Editing a minibinder against a HicA family toxin

The target is an addiction module toxin of the HicA family from Chloroflexota, possibly just one domain of it.

Target sequence: MTISGRELMKLLEADGWTREGRWTHGVFYHKHFPGERRPRSTVVPDKSSALPRSTLGAILSAKQTGLGSKWLRDLMNS

Starting minibinder: DKEREENDIRFQFLVVNVVNMAGDEAKFSKEFIDLLKEIESLAKRGVVSKENVENAIKLFEKRGVAVTEESRKIVESIKEAAKKL

Predicted starting complex, target first:
């Protein structure tokens, strides 16, 4: 499963994630989840090339977005 | 330049992990302090961009990262490192 940073940014924005700022090598996002005191945050490299698997995994992981690979697979297969 | 990019990307993920932890009891953990010290180390070594360090400082202030005397001291040390970049 492959996706670029720019493609992932579009999916996150469609899912309600908000840009918090542009950093040297990426765009910072946050989203408030019901029942959580602080927003969840992630950073996505703003590139058209495919994200490394480890970078994509970190972004989708419970420590960052918590969206998981199933969320991404379902969107890419739709 | 590639080494700088790799360090900047790692720095950015460390910052993400810190701000995600600041919202609950994890901010009192040894892990939280260790992450802040790693961020401090990268900034002091001058291996990350000044822009990333300055952005981290602003985000730490916005998200309330400096909640203990220990975390406050580390954040102040990061601010001082940014001035030398």
């Amino acid at each position: 499963m492959t996706i670029s940073g720019r493609e992932l940014m579009k999916l996150l924005e469609a899912d309600g994630w908000t840009r918090e700022g542009r950093w040297t090598h990426g765009v910072f996002y946050h989203k408030h989840f019901p029942g959580e005191r602080r927003p969840r945050s992630t950073v996505v490299p703003d590139k058209s090339s495919a994200l490394p698997r480890s970078t994509l995994g970190a972004i989708l992981s419970a420590k960052q977005t918590g969206l998981g690979s199933k969320w991404l697979r379902d969107l890419m297969n739709s | 330049d590639k080494e700088r990019e790799e360090n900047d990307i790692r720095f950015q993920f460390l910052v993400v992990n810190v701000v995600n932890m600041a919202g609950d009891e994890a901010k009192f953990s040894k892990e939280f302090i260790d992450l802040l010290k790693e961020i401090e180390s990268l900034a002091k070594r001058g291996v990350v961009s000044k822009e990333n360090v300055e952005n981290a400082i602003k985000l730490f202030e916005k998200r309330g990262v400096a909640v203990t005397e220990e975390s406050r001291k580390i954040v102040e040390s990061i601010k001082e490192a940014a001035k030398k970049l």

All structures and effects on binding described here come from computer predictions, not laboratory tests.

Q: In the binder, Asp8 hydrogen-bonds to target His25, Glu51 hydrogen-bonds to target Thr24, and Lys62 forms a salt bridge with target Glu20. Would D8E+E51D+K62E be expected to raise or lower binding?

A: Lower it, most likely. Both hydrogen bonds disappear, and binder Glu62 puts a negative charge beside target Glu20. Any of these changes could contribute. The starting design remains the parent sequence, the best so far, on which each step builds.

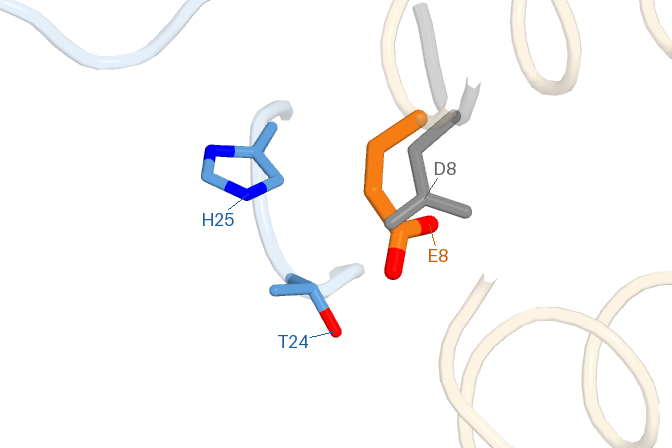
D8E near target Thr24 and His25, with the old side chain gray, the new one orange and target residues blue. Here and below, any dashes link polar atoms that lie close in one sampled model; the text counts only contacts that most of the models share.

Q: Binder Glu5 touches target His25 and pairs with Lys47, while binder Glu31 grazes target Lys63. Binder Arg63 forms a salt bridge with target Glu20 and hydrogen bonds with Arg38 and Ser41. Would the E5L+E31M+R63F variant bind less well than the parent sequence?

A: Yes, far less well in the prediction. Leu5 keeps only the His25 contact, Met31 finds no steady partner, and Phe63 trades its polar network for contact with target Pro39. Losing two salt bridges probably hurts, though the edits cannot be judged separately.

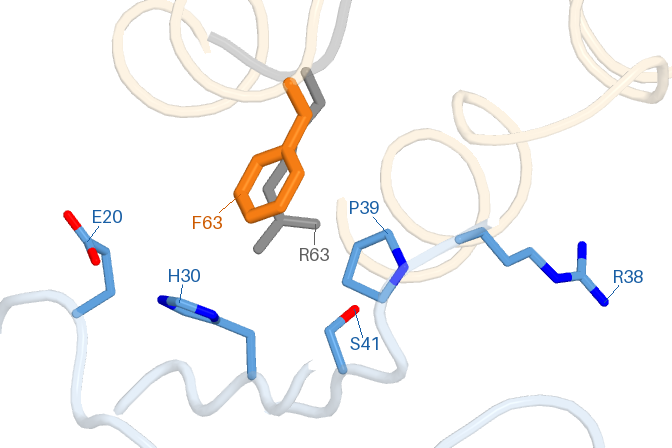
R63F among target Glu20, His30, Arg38, Pro39 and Ser41.

Q: Briefly: R63Y alone, replacing the binder arginine that links target Glu20, Arg38 and Ser41, and predicted binding?

A: It impairs it. Tyr63 hydrogen-bonds to Glu20, keeps the backbone bond to Arg38 and rests on target Pro39, but the salt bridge and Ser41 bond are gone. A neutral hydroxyl seems a poor substitute for arginine's charge and multiple hydrogen-bond donors.

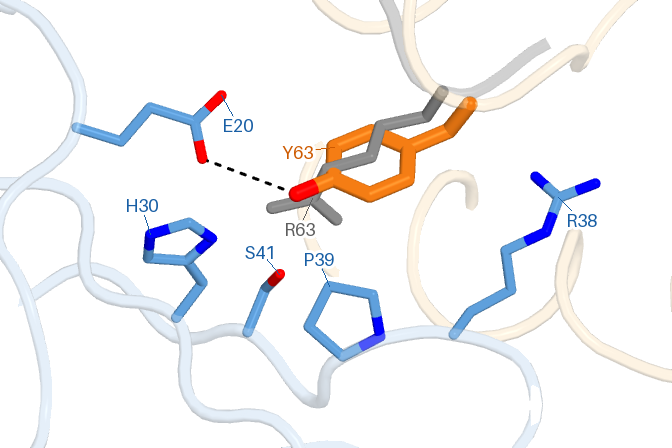
R63Y among target Glu20, His30, Arg38, Pro39 and Ser41.

Q: Glu51, in the binder's third helix, hydrogen-bonds to Thr24 in a target loop. How would you characterise the impact of E51F on the bound state?

A: The modelled bound state is stabilised, and E51F enters the parent sequence. Phe51 lies against target Trp23. Nearby, binder Asn52 gains contact with Thr24, and binder Asn55 bonds to the backbone of target Arg22. The benefit may come from this stretch of helix fitting the loop better, and not necessarily from the ring itself.

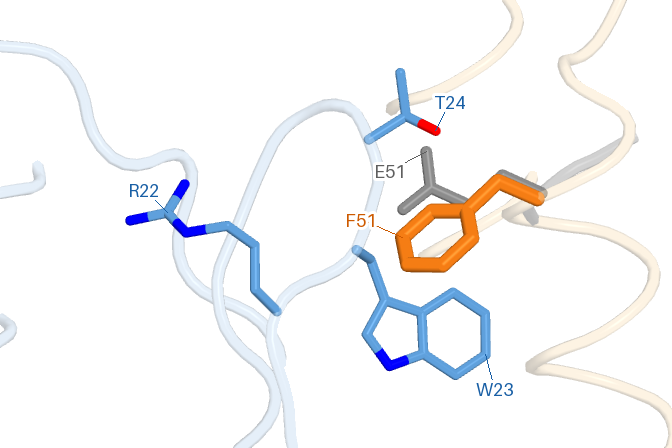
E51F beside target Arg22, Trp23 and Thr24.

Q: Phe13, in the binder's first helix, nestles against target Val43, Thr55, Ile59 and Gln64. Would F13W be expected to raise or lower binding?

A: Lower it, most likely. Trp13 loses all four contacts and touches target Ala58 instead. The larger ring probably cannot fit the mostly nonpolar site that phenylalanine fills.

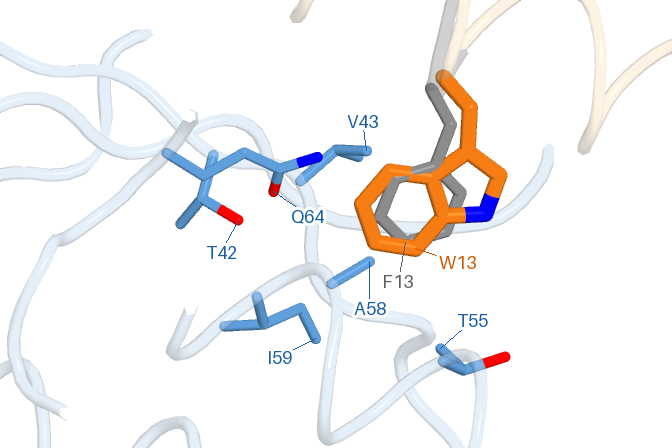
F13W with target Thr42, Val43, Thr55, Ala58, Ile59 and Gln64.

Q: Ser49, in a binder loop, touches and hydrogen-bonds to target Thr24. Would the S49T variant bind less well than the parent sequence?

A: No, it is predicted to bind about as well. Threonine retains a hydroxyl and both interactions, and its extra methyl brings no evident advantage. Ser49 stays.

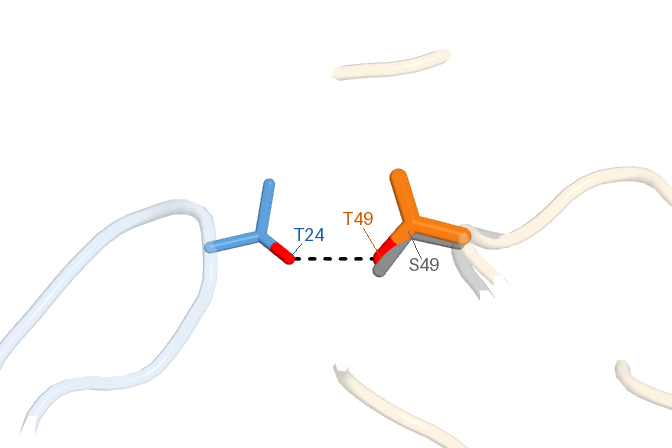
S49T next to target Thr24.

Q: Briefly: F51V, removing the binder ring that lies against target Trp23, and predicted binding?

A: No real effect, so Phe51 stays. Val51 only brushes target Arg22 and Thr24, while binder Asp8 gains hydrogen bonds to target Thr24 and His25. Such shifts may compensate, but an aromatic ring appears dispensable here.

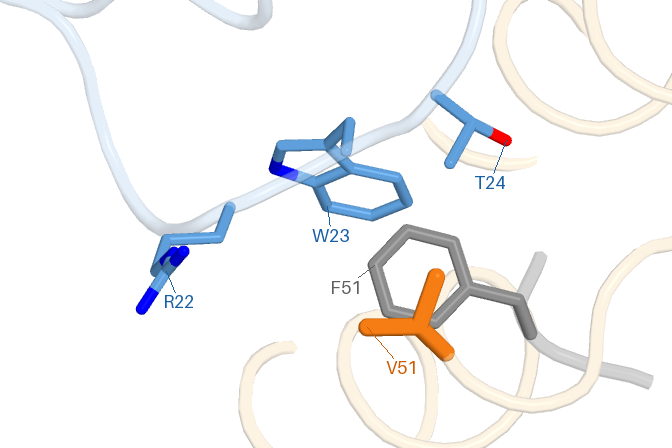
F51V beside target Arg22, Trp23 and Thr24.

Q: Binder Gln12 touches target Trp23, His25 and Val43 and hydrogen-bonds to the His25 backbone. What does Q12P do to the bound state?

A: It is predicted to be destabilised. Pro12 still touches Trp23 and Val43 but loses His25, as do binder Glu5 and Asp8. Proline lacks the backbone hydrogen a helix needs, so it may disturb the beginning of the first helix.

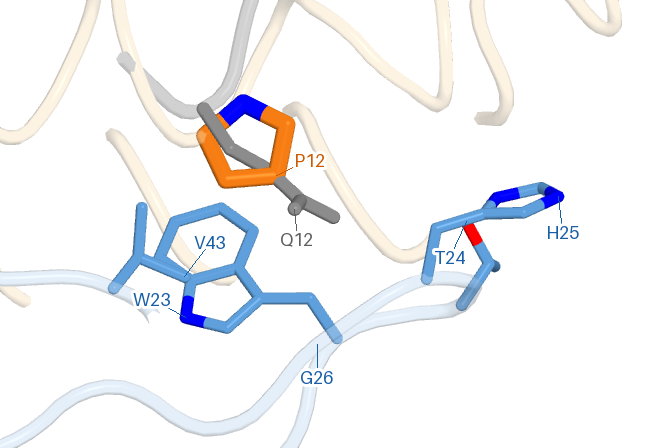
Q12P with target Trp23, Thr24, His25, Gly26 and Val43.

Q: Binder Glu5 rests on target His25 and forms a salt bridge with Lys47. Would E5Y be expected to raise or lower binding?

A: Neither; it would likely leave binding unchanged. Tyr5 lies against both residues, and binder Ile9 gains contact with target Pro45. The salt bridge seems replaceable, but the edit is not kept.

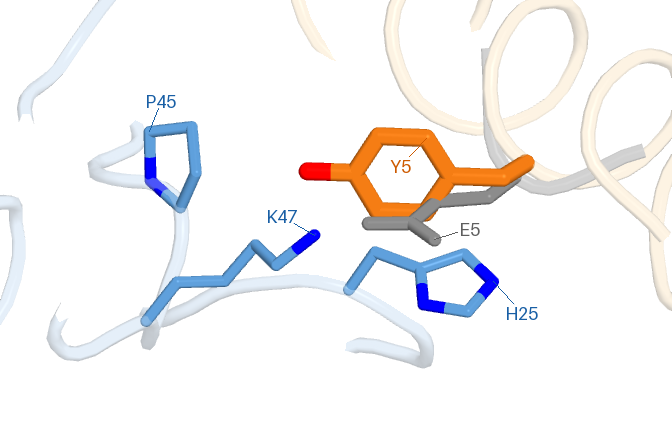
E5Y near target His25, Pro45 and Lys47.

Q: E5D shortens that same binder glutamate, the partner of target His25 and Lys47. Would this variant bind less well than the parent sequence?

A: No, about as well according to the prediction. Asp5 hydrogen-bonds to His25 and no longer pairs with Lys47, again suggesting that this salt bridge matters little. Glu5 stays.

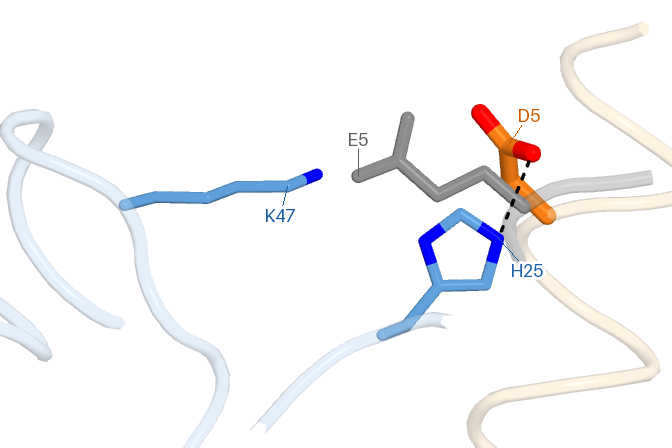
E5D near target His25 and Lys47.

Q: Binder Asn55 touches target Trp23 and hydrogen-bonds to the backbone of Arg22. Briefly: N55D and predicted binding?

A: It impairs it severely. Asp55 keeps the Trp23 contact but loses the hydrogen bond, and binder Ser49 and Phe51 lose packing against the same target loop. Aspartate has nearly the shape of asparagine, yet it cannot donate to a backbone carbonyl, and its charge may be costly beside the tryptophan ring.

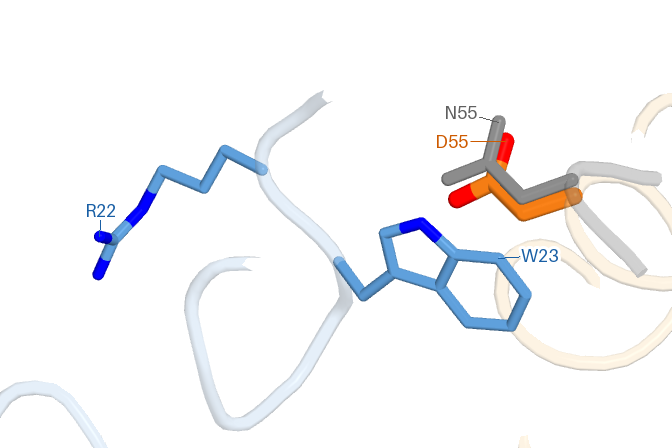
N55D beside target Arg22 and Trp23.

Q: How would R63N, replacing the binder arginine anchored to target Glu20, Arg38 and Ser41, affect the bound state?

A: The modelled bound state is strongly destabilised. Asn63 hydrogen-bonds to Arg38 but engages neither Glu20 nor Ser41. Together with the tyrosine result, this suggests that polarity is not enough, and that the site needs reach and positive charge.

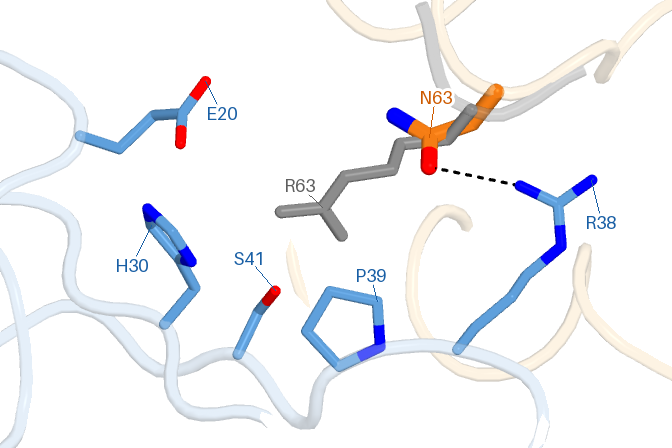
R63N among target Glu20, His30, Arg38, Pro39 and Ser41.

Q: Binder Gln12 sits against target Trp23, His25 and Val43, with a hydrogen bond to the His25 backbone. Would Q12M be expected to raise or lower binding?

A: Raise it, most likely, and Q12M joins the parent sequence. Met12 gives up the hydrogen bond but keeps all three neighbours and adds target Gly26 and Phe28. Binder Ile9 and Phe13 also gain contact with target Pro45. A flexible, nonpolar side chain that favors helices probably suits this largely hydrophobic patch better.

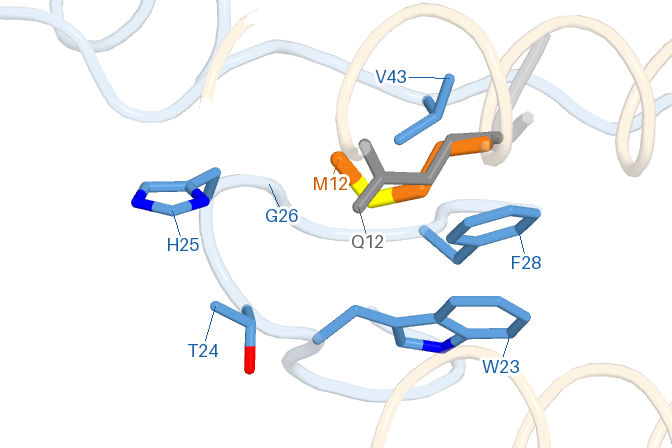
Q12M with target Trp23, Thr24, His25, Gly26, Phe28 and Val43.

Q: Binder Glu31 now pairs with target Lys63, binder Asn55 touches target Trp23, and binder Leu59 lies against target Trp23 and Phe28. Would the E31S+N55Q+L59K variant bind less well than the parent sequence?

A: Yes, it is predicted to bind much less well. The binder shifts position, none of the new residues holds a steady contact, and binder Met12 loses target His25, Gly26 and Val43. Putting a charged lysine where leucine met two aromatic rings is a plausible cause, although the other edits may share responsibility.

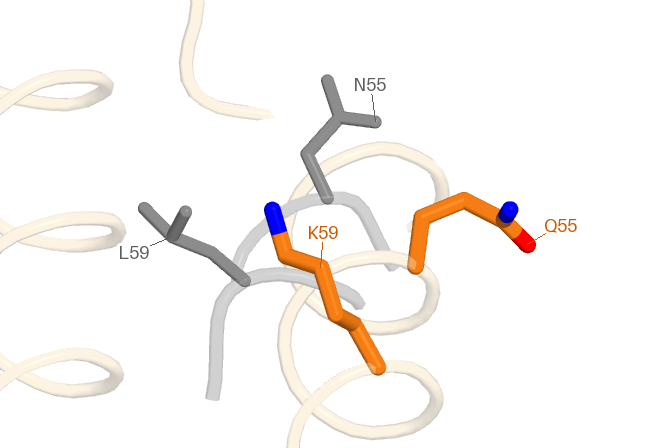
L59K and N55Q, with the old binder laid onto the new pose and no target residue close enough to draw.

Q: Binder Asn17 grazes target Gln64, the binder's own Phe28, in a loop, has no steady target contact, and binder Phe51 lies on target Trp23. Briefly: N17D+F28Y+F51E and predicted binding?

A: It improves it, and all three edits pass into the parent sequence. The restored Glu51 hydrogen-bonds to target Thr24 and now also lies against Arg22 and Trp23, while binder Asn55 regains its bond to the Arg22 backbone. Binder Asp17 and Tyr28 make no new contacts. Since replacing Glu51 helped earlier, its value may depend on the surrounding sequence, and no single edit can take the credit.

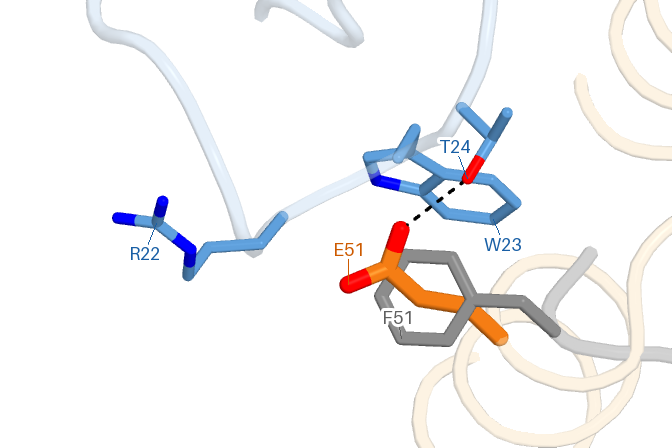
F51E beside target Arg22, Trp23 and Thr24.

Q: Binder Val15 now makes only glancing contact with target Trp23 and Phe28. How would you characterise the impact of V15L on the bound state?

A: It is essentially unaltered in the prediction, so Val15 stays. Leu15 reaches Trp23 and binder Glu51 pairs with target Arg22, but binder Met12 and Asn20 lose packing on target His25 and Ser41, respectively. The gains and losses may cancel.

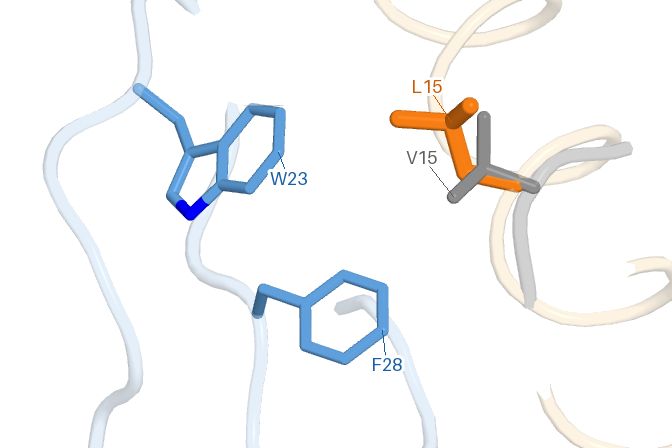
V15L near target Trp23 and Phe28.

Q: Binder Glu5 touches target His25, while binder Ala22 and Ala56 just brush target Arg38 and Trp23, respectively. Would E5R+A22E+A56W be expected to raise or lower binding?

A: Lower it sharply, most likely. Binder Arg5 lands near the positive target Lys47, and binder Glu22 near the negative target Glu36. Trp56 does contact Trp23, but binder Arg63 loses its backbone bond to Arg38. Charge repulsion and added bulk could both contribute.

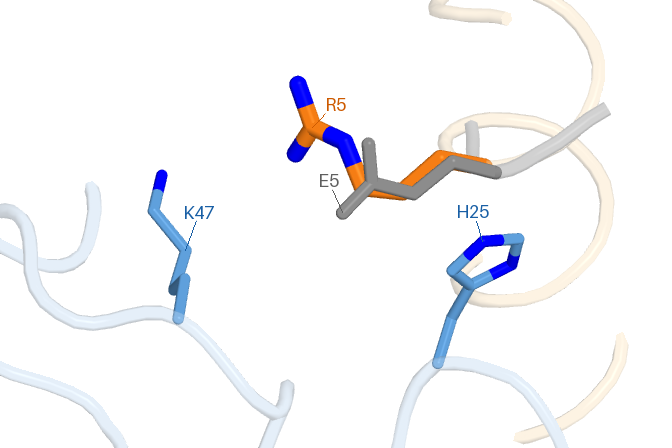
E5R near target His25 and Lys47.

Q: Binder Met12 contacts target Trp23, His25, Gly26 and Val43, whereas Lys30 and Leu35, in the binder's second helix, have no steady target contact. Would the M12P+K30Q+L35K variant bind less well than the parent sequence?

A: Yes, far less well in the prediction. Pro12 loses His25 and Gly26, and binder Glu5 and Asp8 let go of His25, echoing the earlier proline step. Gln30 and Lys35 make no steady target contacts either, though they could affect the binder's own fold.

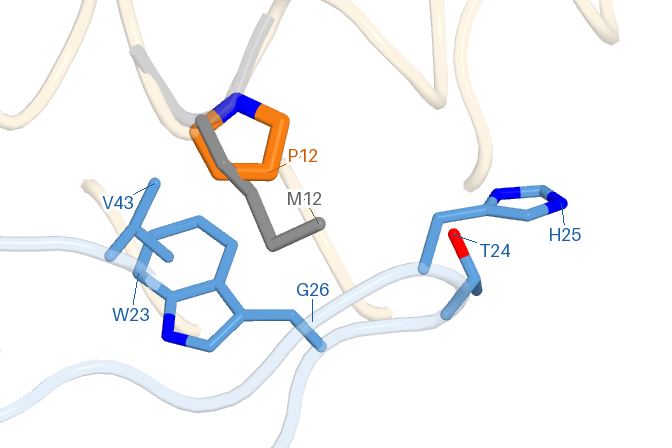
M12P with target Trp23, Thr24, His25, Gly26 and Val43.

Q: Briefly: S49N, at the binder loop serine that now simply rests on target Thr24, and predicted binding?

A: No appreciable effect. Asn49 makes the same contact, suggesting that several small polar residues can serve here. Ser49 stays.

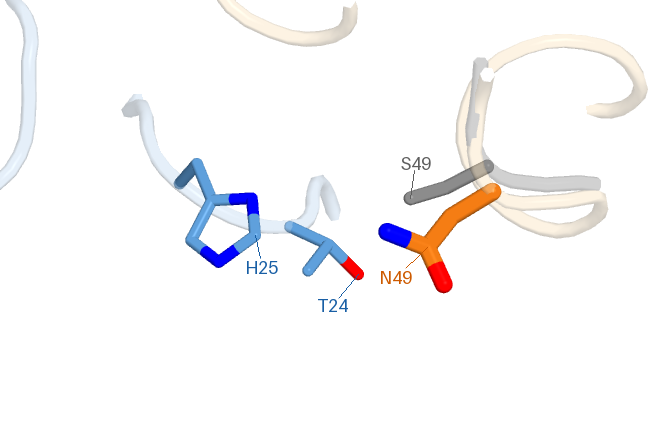
S49N near target Thr24 and His25.

The best design overall carries Q12M+N17D+F28Y, with position 51 back at its original glutamate. It is predicted to bind far better than the starting design, with a confidently modelled interface.

Final minibinder: DKEREENDIRFMFLVVDVVNMAGDEAKYSKEFIDLLKEIESLAKRGVVSKENVENAIKLFEKRGVAVTEESRKIVESIKEAAKKL

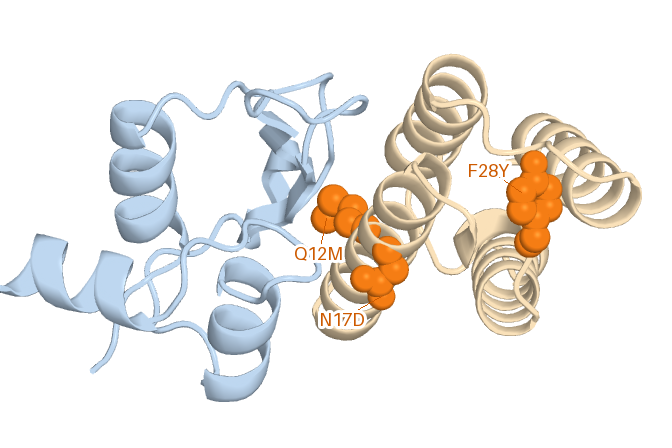
The whole final complex, with the target pale blue, the binder pale orange and side chains that differ from the start as orange spheres.

The predictions favor a nonpolar centre supplied by the binder's first and third helices. Methionine suits position 12, against target Trp23, His25, Gly26 and Val43, and phenylalanine suits position 13, against target Val43, Pro45, Thr55, Ile59 and Gln64. Binder Val16, Val19 and Leu59 cover target Phe28 in the final model, though none was tested alone.

Around that centre, the predictions favor specific polar partners. Binder position 63 does best as arginine, reaching target Glu20, Arg38 and Ser41, with binder Lys62 also pairing with Glu20. Position 55 prefers neutral asparagine to aspartate beside target Arg22 and Trp23. Binder Asp8, Asn20 and Asn52 add further hydrogen bonds, while positions 5, 15, 49 and 51 tolerate some variety.

The predictions argue against proline at binder position 12, tryptophan at 13, aspartate at 55 and a neutral residue at 63. With less certainty, because those edits came in groups, they also discourage lysine at 59 and like charges facing target Glu20, Glu36 or Lys47.